# Shaping an antibody interface against an Hpt domain-containing protein

The target is an Hpt domain-containing protein from Negativibacillus massiliensis.

Target sequence: MDFLAAMESIGVDSQTVLRRFSGMEMLWKKFVFRFPEDPTYSSLEQAVLKQEDEEIERQAHALKGVAANLGFDQLSQHANQIVQLVRQRPEGYRDMIKQEWEQLKAVYQKVLDAINCCKQ

Starting antibody Fv, numbered sequentially along each chain: VH: EVQLVQSGAEVKKPGSSVKVSCKASGGTFSRGAMSWVRQAPGQGLEWMGGINIEVDFTNYAQKFQGRVTITADESTSTAYMELSSLRSEDTAVYYCARLDSILGPKSASWGQGTLVTVSS VL: NFMLTQPHSVSESPGKTVTISCTRSSGSIGDNNIYWYQQRPGSAPTTVIYRHDERPSGVPDRFSGSIDSSSNSASLTISGLKTEDEADYYCQSLQIPILFGVFGGGTKLTVL

This is the structural model for those sequences.
């Protein structure tokens, strides 16, 4: 599958992202192909499993930024929700984090699937 | 926490070259970026260029294009900036600055600075 | 290419609030990440704001940053001014993916 087609299949606004990369599609593609190796997702996973609130916030905040820069806006939005839940700590927030994490995980898998389809 | 230690002050003659080193400790060297910034006496900060180690990408300010070379050695966690064809107006303090992550940086760390004096 | 314009100097009394502006000449202020640096005389810069409005660990919450698309500018706000806040302050627009950085001219903050 073509790279741009793969990115648009998961809702990436390619024109907005390419402007951020000064039209350097090859550089954007390099970061996208490196994204599965970025340790932030797995670090967030471990923090959620261990219920380490400060680490959850730190890793979710990092994932929010990485995802937004690459155009993975849904992933970034789920990460941001986790950041807000840790900062605000409403009643039942740990269950809310777990629910948001499950949604984040599903979107993350869609991103990985799209990347794998265009690496072939 | 990332710390940056730069090489010592240098006195150079016009027409020569200088190579300033910046050794990083802490964090993951290959995931970050290193920028080089200079400050002439009594002047503001001036961006010279940077290297994105993760994707092997280097960019330079137009003013320095052709005179500056920025490299990194992952085995020693050290970045280098070499400025050639030195002139008296190149007398400045040269700083390295590191982003701990390219797309989702949490901070920028600064080296202590390296005074380069260009005089006959 | 674009420029970032800062006032040359600002002054304010201890305990008061100061805002330092950083105006982008072309393109949108929100297109790139905005950083703010503090530099005391004879010292290396230190980061006080990253990514528009985030504080590094150890930076007091009386430092805050913002951007405003209508004026195409970024602002550093320092409340509860202390004499140790007297320094030069620089904004930087950083197009992080391509590592292209533009610095403002710097602002000298005097705390009287």
């Amino acid at each position: 599958m073509d790279f741009l087609a793969a990115m648009e299949s998961i809702g990436v606004d390619s024109q907005t992202v390419l402007r951020r990369f000064s039209g350097m599609e090859m550089l954007w593609k390099k970061f996208v192909f490196r994204f599965p190796e970025d340790p932030t997702y797995s670090s967030l996973e471990q923090a959620v499993l261990k219920q380490e609130d400060e680490e959850i916030e730190r890793q979710a905040h990092a994932l929010k930024g990485v995802a937004a820069n690459l155009g993975f806006d849904q992933l970034s939005q789920h990460a941001n929700q986790i950041v807000q839940l840790v900062r605000q700590r409403p009643e039942g927030y740990r269950d809310m984090i777990k629910q948001e994490w499950e949604q984040l995980k599903a979107v993350y898998q869609k991103v990985l699937d799209a990347i794998n389809c265009c690496k072939q | 926490e990332v710390q940056l230690v730069q090489s010592g002050a240098e006195v150079k003659k016009p027409g020569s070259s200088v190579k300033v080193s910046c050794k990083a400790s802490g964090g993951t060297f290959s995931r970050g970026a290193m920028s080089w910034v200079r400050q002439a006496p009594g002047q503001g900060l001036e961006w010279m260029g940077g290297i994105n180690i993760e994707v092997d990408f280097t960019n330079y300010a137009q003013k320095f294009q052709g005179r500056v070379t920025i490299t990194a050695d992952e085995s020693t966690s050290t970045a280098y900036m070499e400025l050639s064809s030195l002139r008296s107006e190149d007398t400045a303090v040269y700083y390295c600055a590191r982003l701990d992550s390219i797309l989702g940086p949490k901070s920028a760390s600064w080296g202590q600075g390296t005074l380069v004096t260009v005089s006959s | 290419n674009f420029m970032l314009t800062q006032p040359h100097s600002v002054s304010e009394s201890p305990g008061k609030t100061v805002t330092i502006s950083c105006t982008r000449s072309s393109g949108s202020i929100g297109d790139n990440n905005i950083y703010w640096y503090q530099q005391r005389p004879g010292s290396a810069p230190t980061t006080v704001i990253y990514r528009h409005d985030e504080r590094p660990s150890g930076v007091p919450d009386r430092f805050s940053g913002s951007i405003d698309s209508s004026s195409n500018s970024a602002s550093l706000t320092i409340s509860g001014l202390k004499t140790e806040d007297e320094a030069d302050y620089y904004c930087q627009s950083l197009q992080i993916p391509i590592l292209f950085g533009v610095f403002g001219g710097g602002t000298k903050l005097t705390v009287l």

Every structure and outcome here is computed from a model of the interface, so each is a prediction rather than a measurement.

## The light-chain edge and the Phe31 patch

Problem: Light Arg51 only grazes target His61 and Gly65. What does light R51K do?

Solution: The modelled interface holds level, and the start remains the working design. Lysine keeps the charge and only brushes target His61, suggesting a peripheral position.

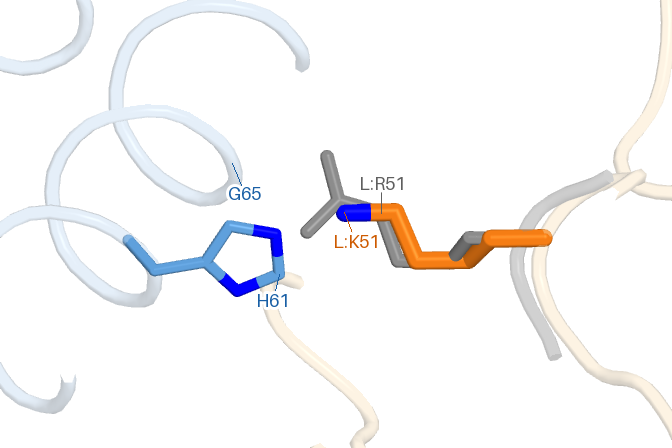
Light R51K near target His61 and Gly65, with the old side chain gray, the new one orange and target residues blue. Each close-up shows one of several predicted models, with close polar atoms joined by dashes; the text goes by what most predictions agree on, which may be fewer bonds.

Problem: Heavy Val55 rests against target Phe31. How does heavy V55Q fare?

Solution: The change is predicted to be damaging and is dropped. No reliable pose emerges, so contacts cannot tell us why.

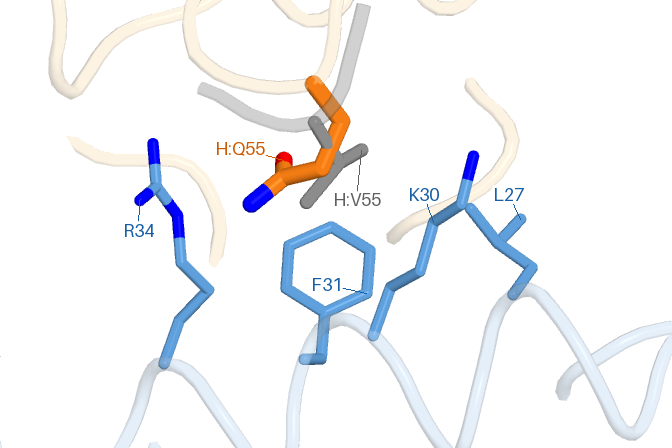
Heavy V55Q, overlaid on the earlier pose, near target Lys30 and Phe31.

Problem: Heavy Phe57 touches target Met24 and Leu27. Heavy Leu103 nestles among target Phe31, Val66, Asn69 and Leu70, with a backbone hydrogen bond to Asn69. What follows from heavy F57I + L103Y?

Solution: The modelled interface deteriorates, and neither change is kept. The pose is uncertain, and either could be responsible.

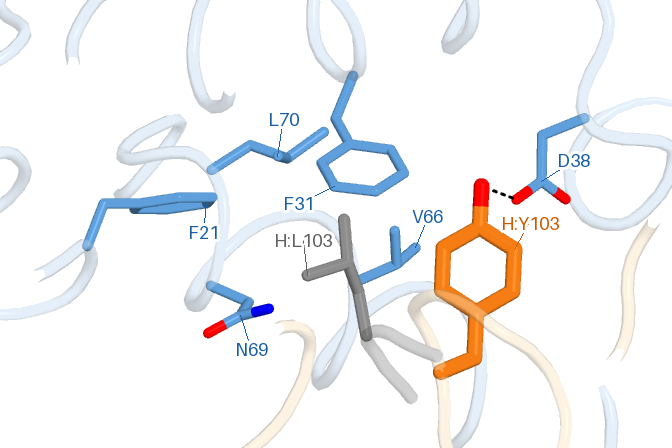
Heavy L103Y among target Phe31, Val66, Asn69 and Leu70.

Problem: Light Asp31 forms a salt bridge with target Arg19. What if light D31K reverses its charge?

Solution: The reversal is predicted to be tolerated, though it is not adopted. Lysine finds no lasting partner, so the bridge probably contributes little, as is common where water competes for charges.

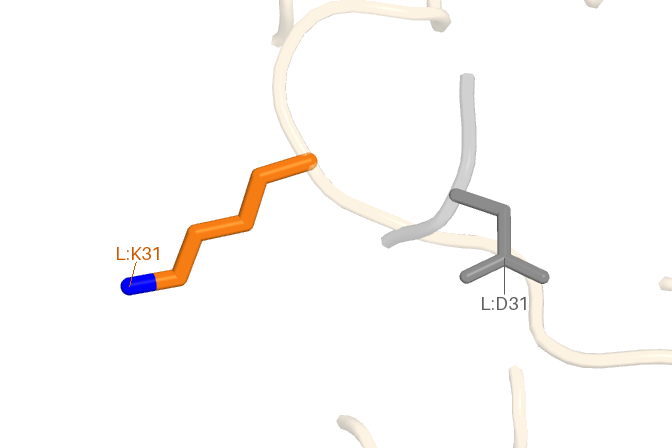
Light D31K, with the old binder overlaid on the new pose and no target residue close enough to draw.

## Around target Val66, Phe21 and Arg34

Problem: Heavy Gly104 skims target Ala62, Gly65 and Val66, while light Pro97 meets target Arg20 and Phe21. What comes of heavy G104M + light P97Y?

Solution: The prediction hardly moves, and the working design stands. Methionine contacts target Ala62 and Val66, and tyrosine reaches target Phe21, Phe31 and Asn69. Losses elsewhere, including heavy Leu103's hydrogen bond, may offset the added packing.

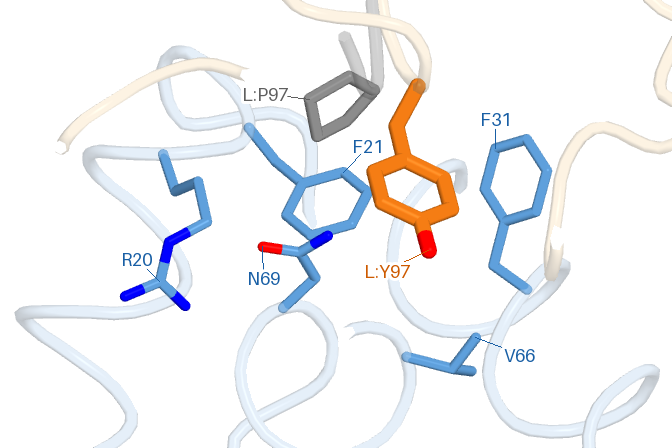
Light P97Y beside target Phe21, Phe31 and Asn69.

Problem: Recall that heavy Val55 touches target Phe31 and light Asp31 pairs with target Arg19. How does heavy V55Q + light D31V compare?

Solution: This candidate is predicted to be tolerated, without replacing the working design. Glutamine leans on target Lys30, valine has no stable contact, and heavy Glu54 gains a salt bridge to target Arg34. Why glutamine fares better here than alone is unclear.

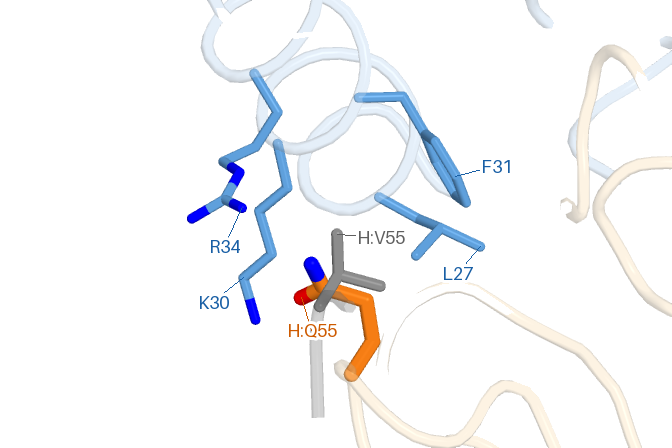
Heavy V55Q near target Lys30, Phe31 and Arg34.

Problem: Heavy Leu103 sits among target Phe31, Val66, Asn69 and Leu70, and light Ile98 against target Phe21 and Met24. What about heavy L103Y + light I98L?

Solution: The pair is predicted to be damaging and is set aside, with no dependable pose. Both candidates carrying heavy Tyr103 lose ground, hinting that the ring is too bulky, though neither tests it alone.

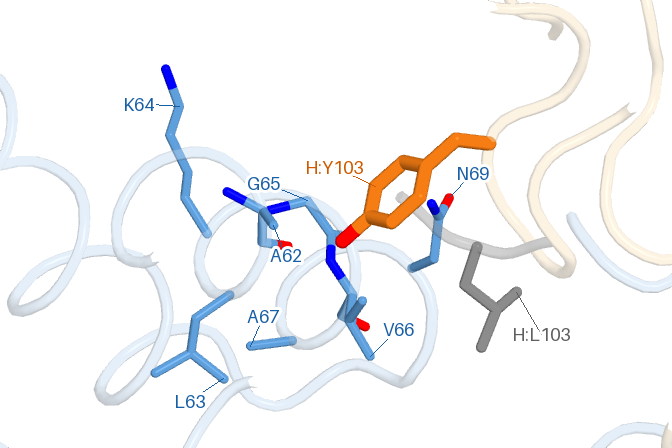
Heavy L103Y, overlaid on the earlier pose, near target Ala62, Val66 and Asn69.

Problem: Heavy Val55 contacts target Phe31, and heavy Gly104 scarcely reaches target Ala62, Gly65 and Val66. Where does heavy V55F + G104T lead?

Solution: The modelled interface improves, and both changes enter the working design. Phenylalanine spans target Lys30, Phe31 and Arg34, threonine meets target Ala62 and Val66, and heavy Glu54 forms a salt bridge with Arg34. A ring plausibly suits an aromatic neighbour flanked by long basic side chains, but the credit cannot be divided.

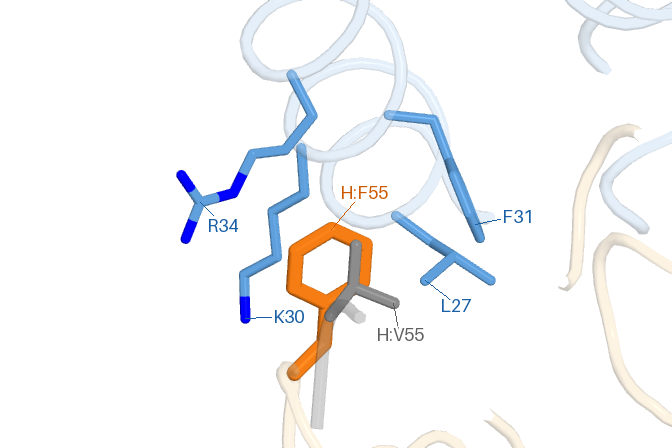
Heavy V55F beside target Lys30, Phe31 and Arg34.

Problem: Heavy Thr104 now lies against target Ala62 and Val66, and light Pro97 against target Phe21. What does heavy T104K + light P97L do?

Solution: Predicted to be advantageous, this candidate becomes the working design. Lysine touches target Val66, forms a salt bridge with Asp38 and hydrogen-bonds to Thr40. Leucine covers target Arg20, Phe21 and Asn69. Either the polar links or the wider packing could explain the gain.

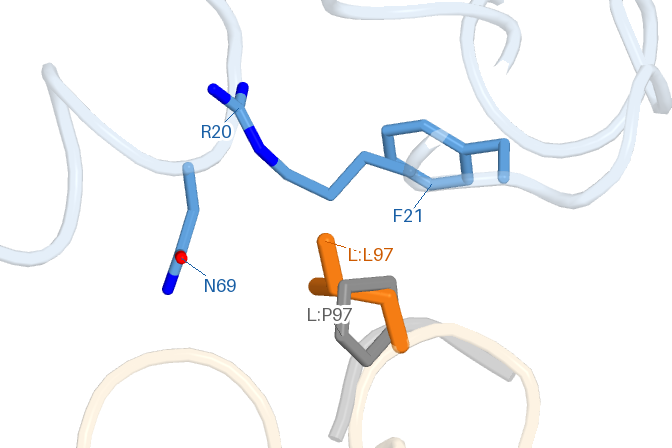
Light P97L beside target Arg20, Phe21 and Asn69.

## Heavy CDR2 and light CDR3

Problem: Heavy Glu54 pairs with target Arg34. Heavy Phe55 covers target Lys30, Phe31 and Arg34, with a backbone hydrogen bond to Lys30. How does heavy E54W + F55Y fare?

Solution: The modelled interface is about as good, so the working design stays. Tryptophan trades the salt bridge for a backbone hydrogen bond to target Arg34 and lies against Arg34 and Glu37. Tyrosine preserves phenylalanine's packing, suggesting that either ring fits.

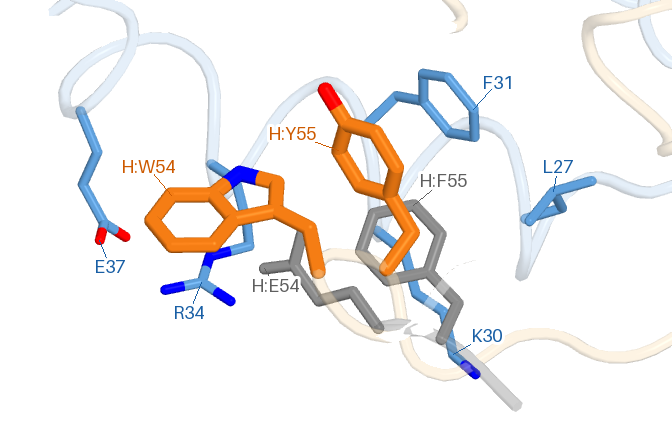
Heavy E54W + F55Y near target Lys30, Phe31, Arg34 and Glu37.

Problem: Heavy Phe55 spans target Lys30, Phe31 and Arg34, while light Leu97 meets target Arg20, Phe21 and Asn69. What happens with heavy F55Q + light L97V?

Solution: The modelled interface deteriorates sharply, and the candidate is discarded. Both changes remove nonpolar surface, a possible cause, but there is no trustworthy pose to inspect.

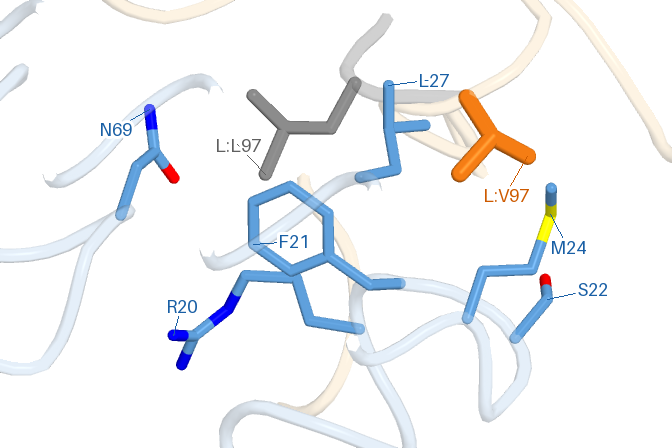
Light L97V near target Arg20, Phe21 and Asn69.

Problem: Heavy Phe57 rests on target Met24 and Leu27, and light Leu97 on target Arg20, Phe21 and Asn69. What would you expect of heavy F57Y + light L97F?

Solution: The pair is predicted to be severely damaging and is not kept. Tyrosine retains both neighbours, phenylalanine exchanges target Arg20 for Phe31, and heavy Phe55 loses its backbone hydrogen bond. These modest shifts do not explain so large a fall.

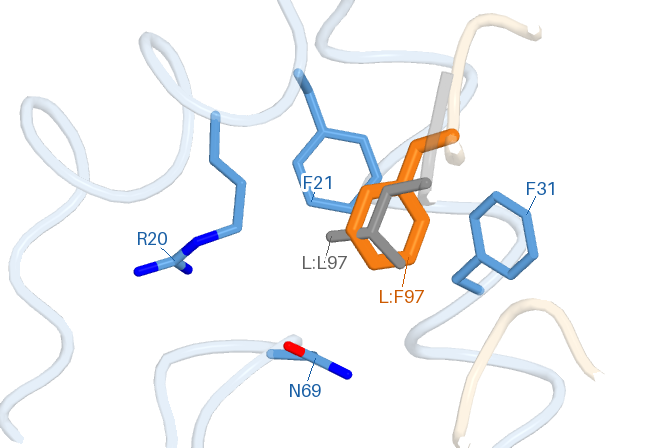
Light L97F among target Arg20, Phe21, Phe31 and Asn69.

Problem: Heavy Phe55 still lies across target Lys30, Phe31 and Arg34. What does heavy F55I do alone?

Solution: The modelled interface deteriorates greatly, so phenylalanine stays. No convincing pose emerges, but hydrophobicity alone seems insufficient: branched isoleucine probably lacks the ring's reach and flat face.

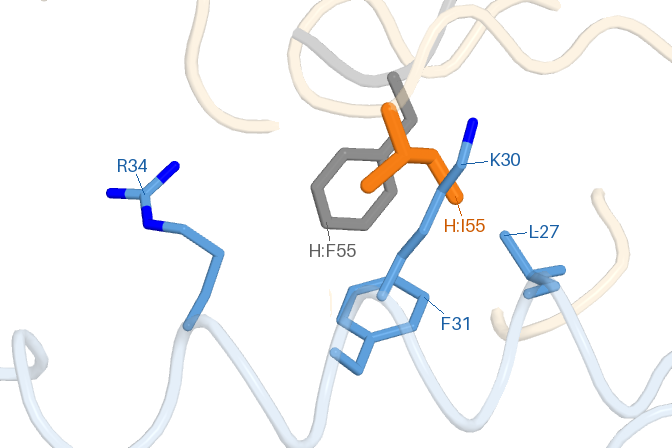
Heavy F55I, overlaid on the earlier pose, near target Lys30, Phe31 and Arg34.

## From target Phe31 to Asp38

Problem: Heavy Asn52 makes only glancing contact with target Phe31. How does heavy N52I compare?

Solution: The change is predicted to be advantageous and is carried forward. Isoleucine settles against target Phe31, and light Ile98 picks up target Leu27. A nonpolar side chain likely suits the aromatic surface better than an amide does.

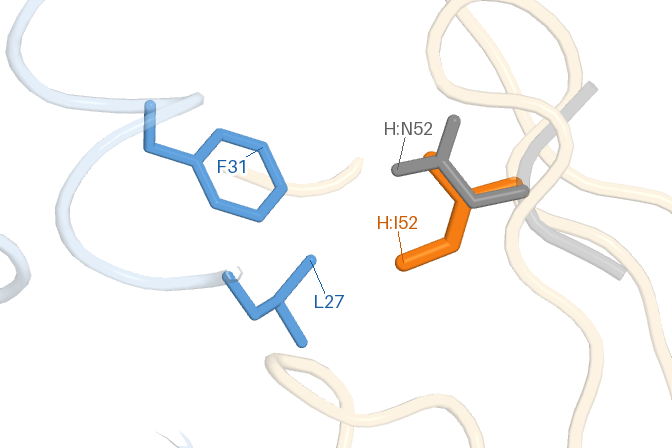
Heavy N52I beside target Leu27 and Phe31.

Problem: Heavy Arg31 sits near another positive charge, target Arg34. What follows from heavy R31Y?

Solution: Tyrosine is predicted to be tolerated, but arginine remains in the working design. The ring rests on target Arg34 without evident benefit, suggesting that the repulsion costs little.

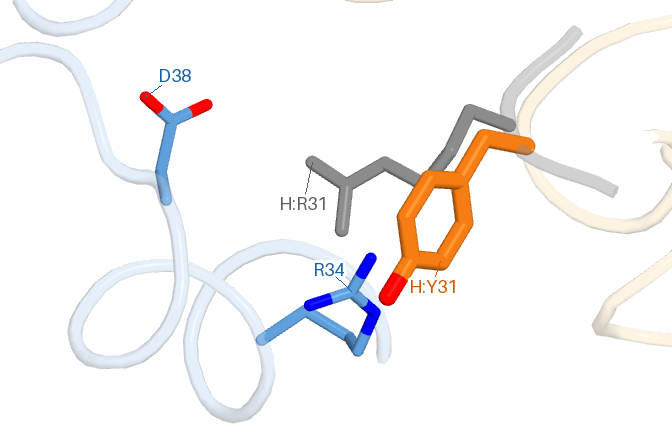
Heavy R31Y near target Arg34 and Asp38.

Problem: Heavy Lys104 has a salt bridge to target Asp38, a hydrogen bond to Thr40 and contact with Val66. What does heavy T104's return, through K104T, bring?

Solution: The modelled interface improves, and threonine is kept. It hydrogen-bonds to target Asp38 and still touches Val66. Heavy Leu103 shifts from target Phe31 and Leu70 to Arg34 and Asp38, while light Leu97 gains target Phe31. Compact threonine may fit more easily than flexible lysine, which hints that light P97L drives the earlier paired gain.

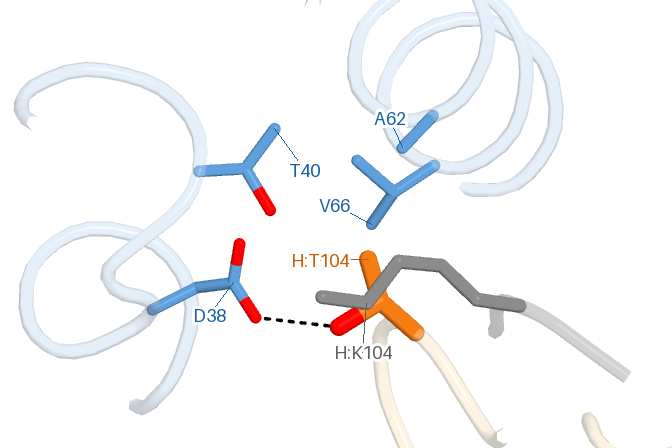
Heavy K104T among target Asp38, Thr40, Ala62 and Val66.

## The whole interface

This last candidate is the best overall, with a modelled interface that is confidently placed and far better than the start's. It carries heavy N52I + V55F + G104T and light P97L.

Final sequence: VH: EVQLVQSGAEVKKPGSSVKVSCKASGGTFSRGAMSWVRQAPGQGLEWMGGIIIEFDFTNYAQKFQGRVTITADESTSTAYMELSSLRSEDTAVYYCARLDSILTPKSASWGQGTLVTVSS VL: NFMLTQPHSVSESPGKTVTISCTRSSGSIGDNNIYWYQQRPGSAPTTVIYRHDERPSGVPDRFSGSIDSSSNSASLTISGLKTEDEADYYCQSLQILILFGVFGGGTKLTVL

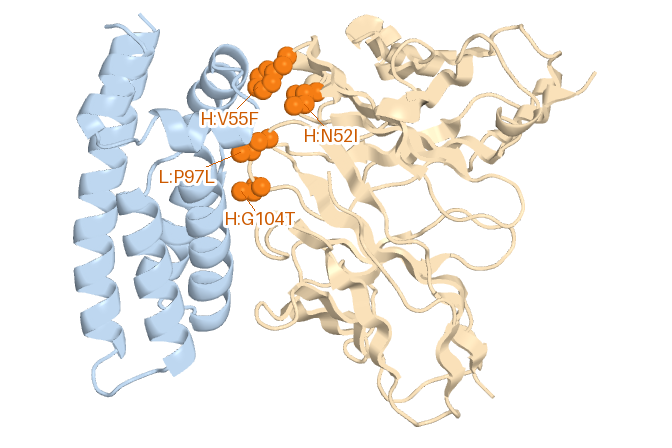
The final complex, target pale blue and binder pale orange, with side chains that differ from the start as orange spheres.

So what does this target want? The predictions favor nonpolar cover around target Phe31, supplied by heavy Ile52, heavy Ile102 and an aromatic ring at heavy 55 that also reaches target Lys30 and Arg34. Near target Asp38 and Val66, they favor leucine at heavy 103 and compact, polar threonine over lysine at heavy 104. Light Leu97 and Ile98 cover target Phe21, while heavy Phe57 covers target Met24 and Leu27.

Salt bridges appear more negotiable than packing. The predictions argue against giving up the ring at heavy 55. They also suggest caution with tyrosine at heavy 103 and with replacing heavy Phe57 or light Leu97, although those warnings rest on paired changes.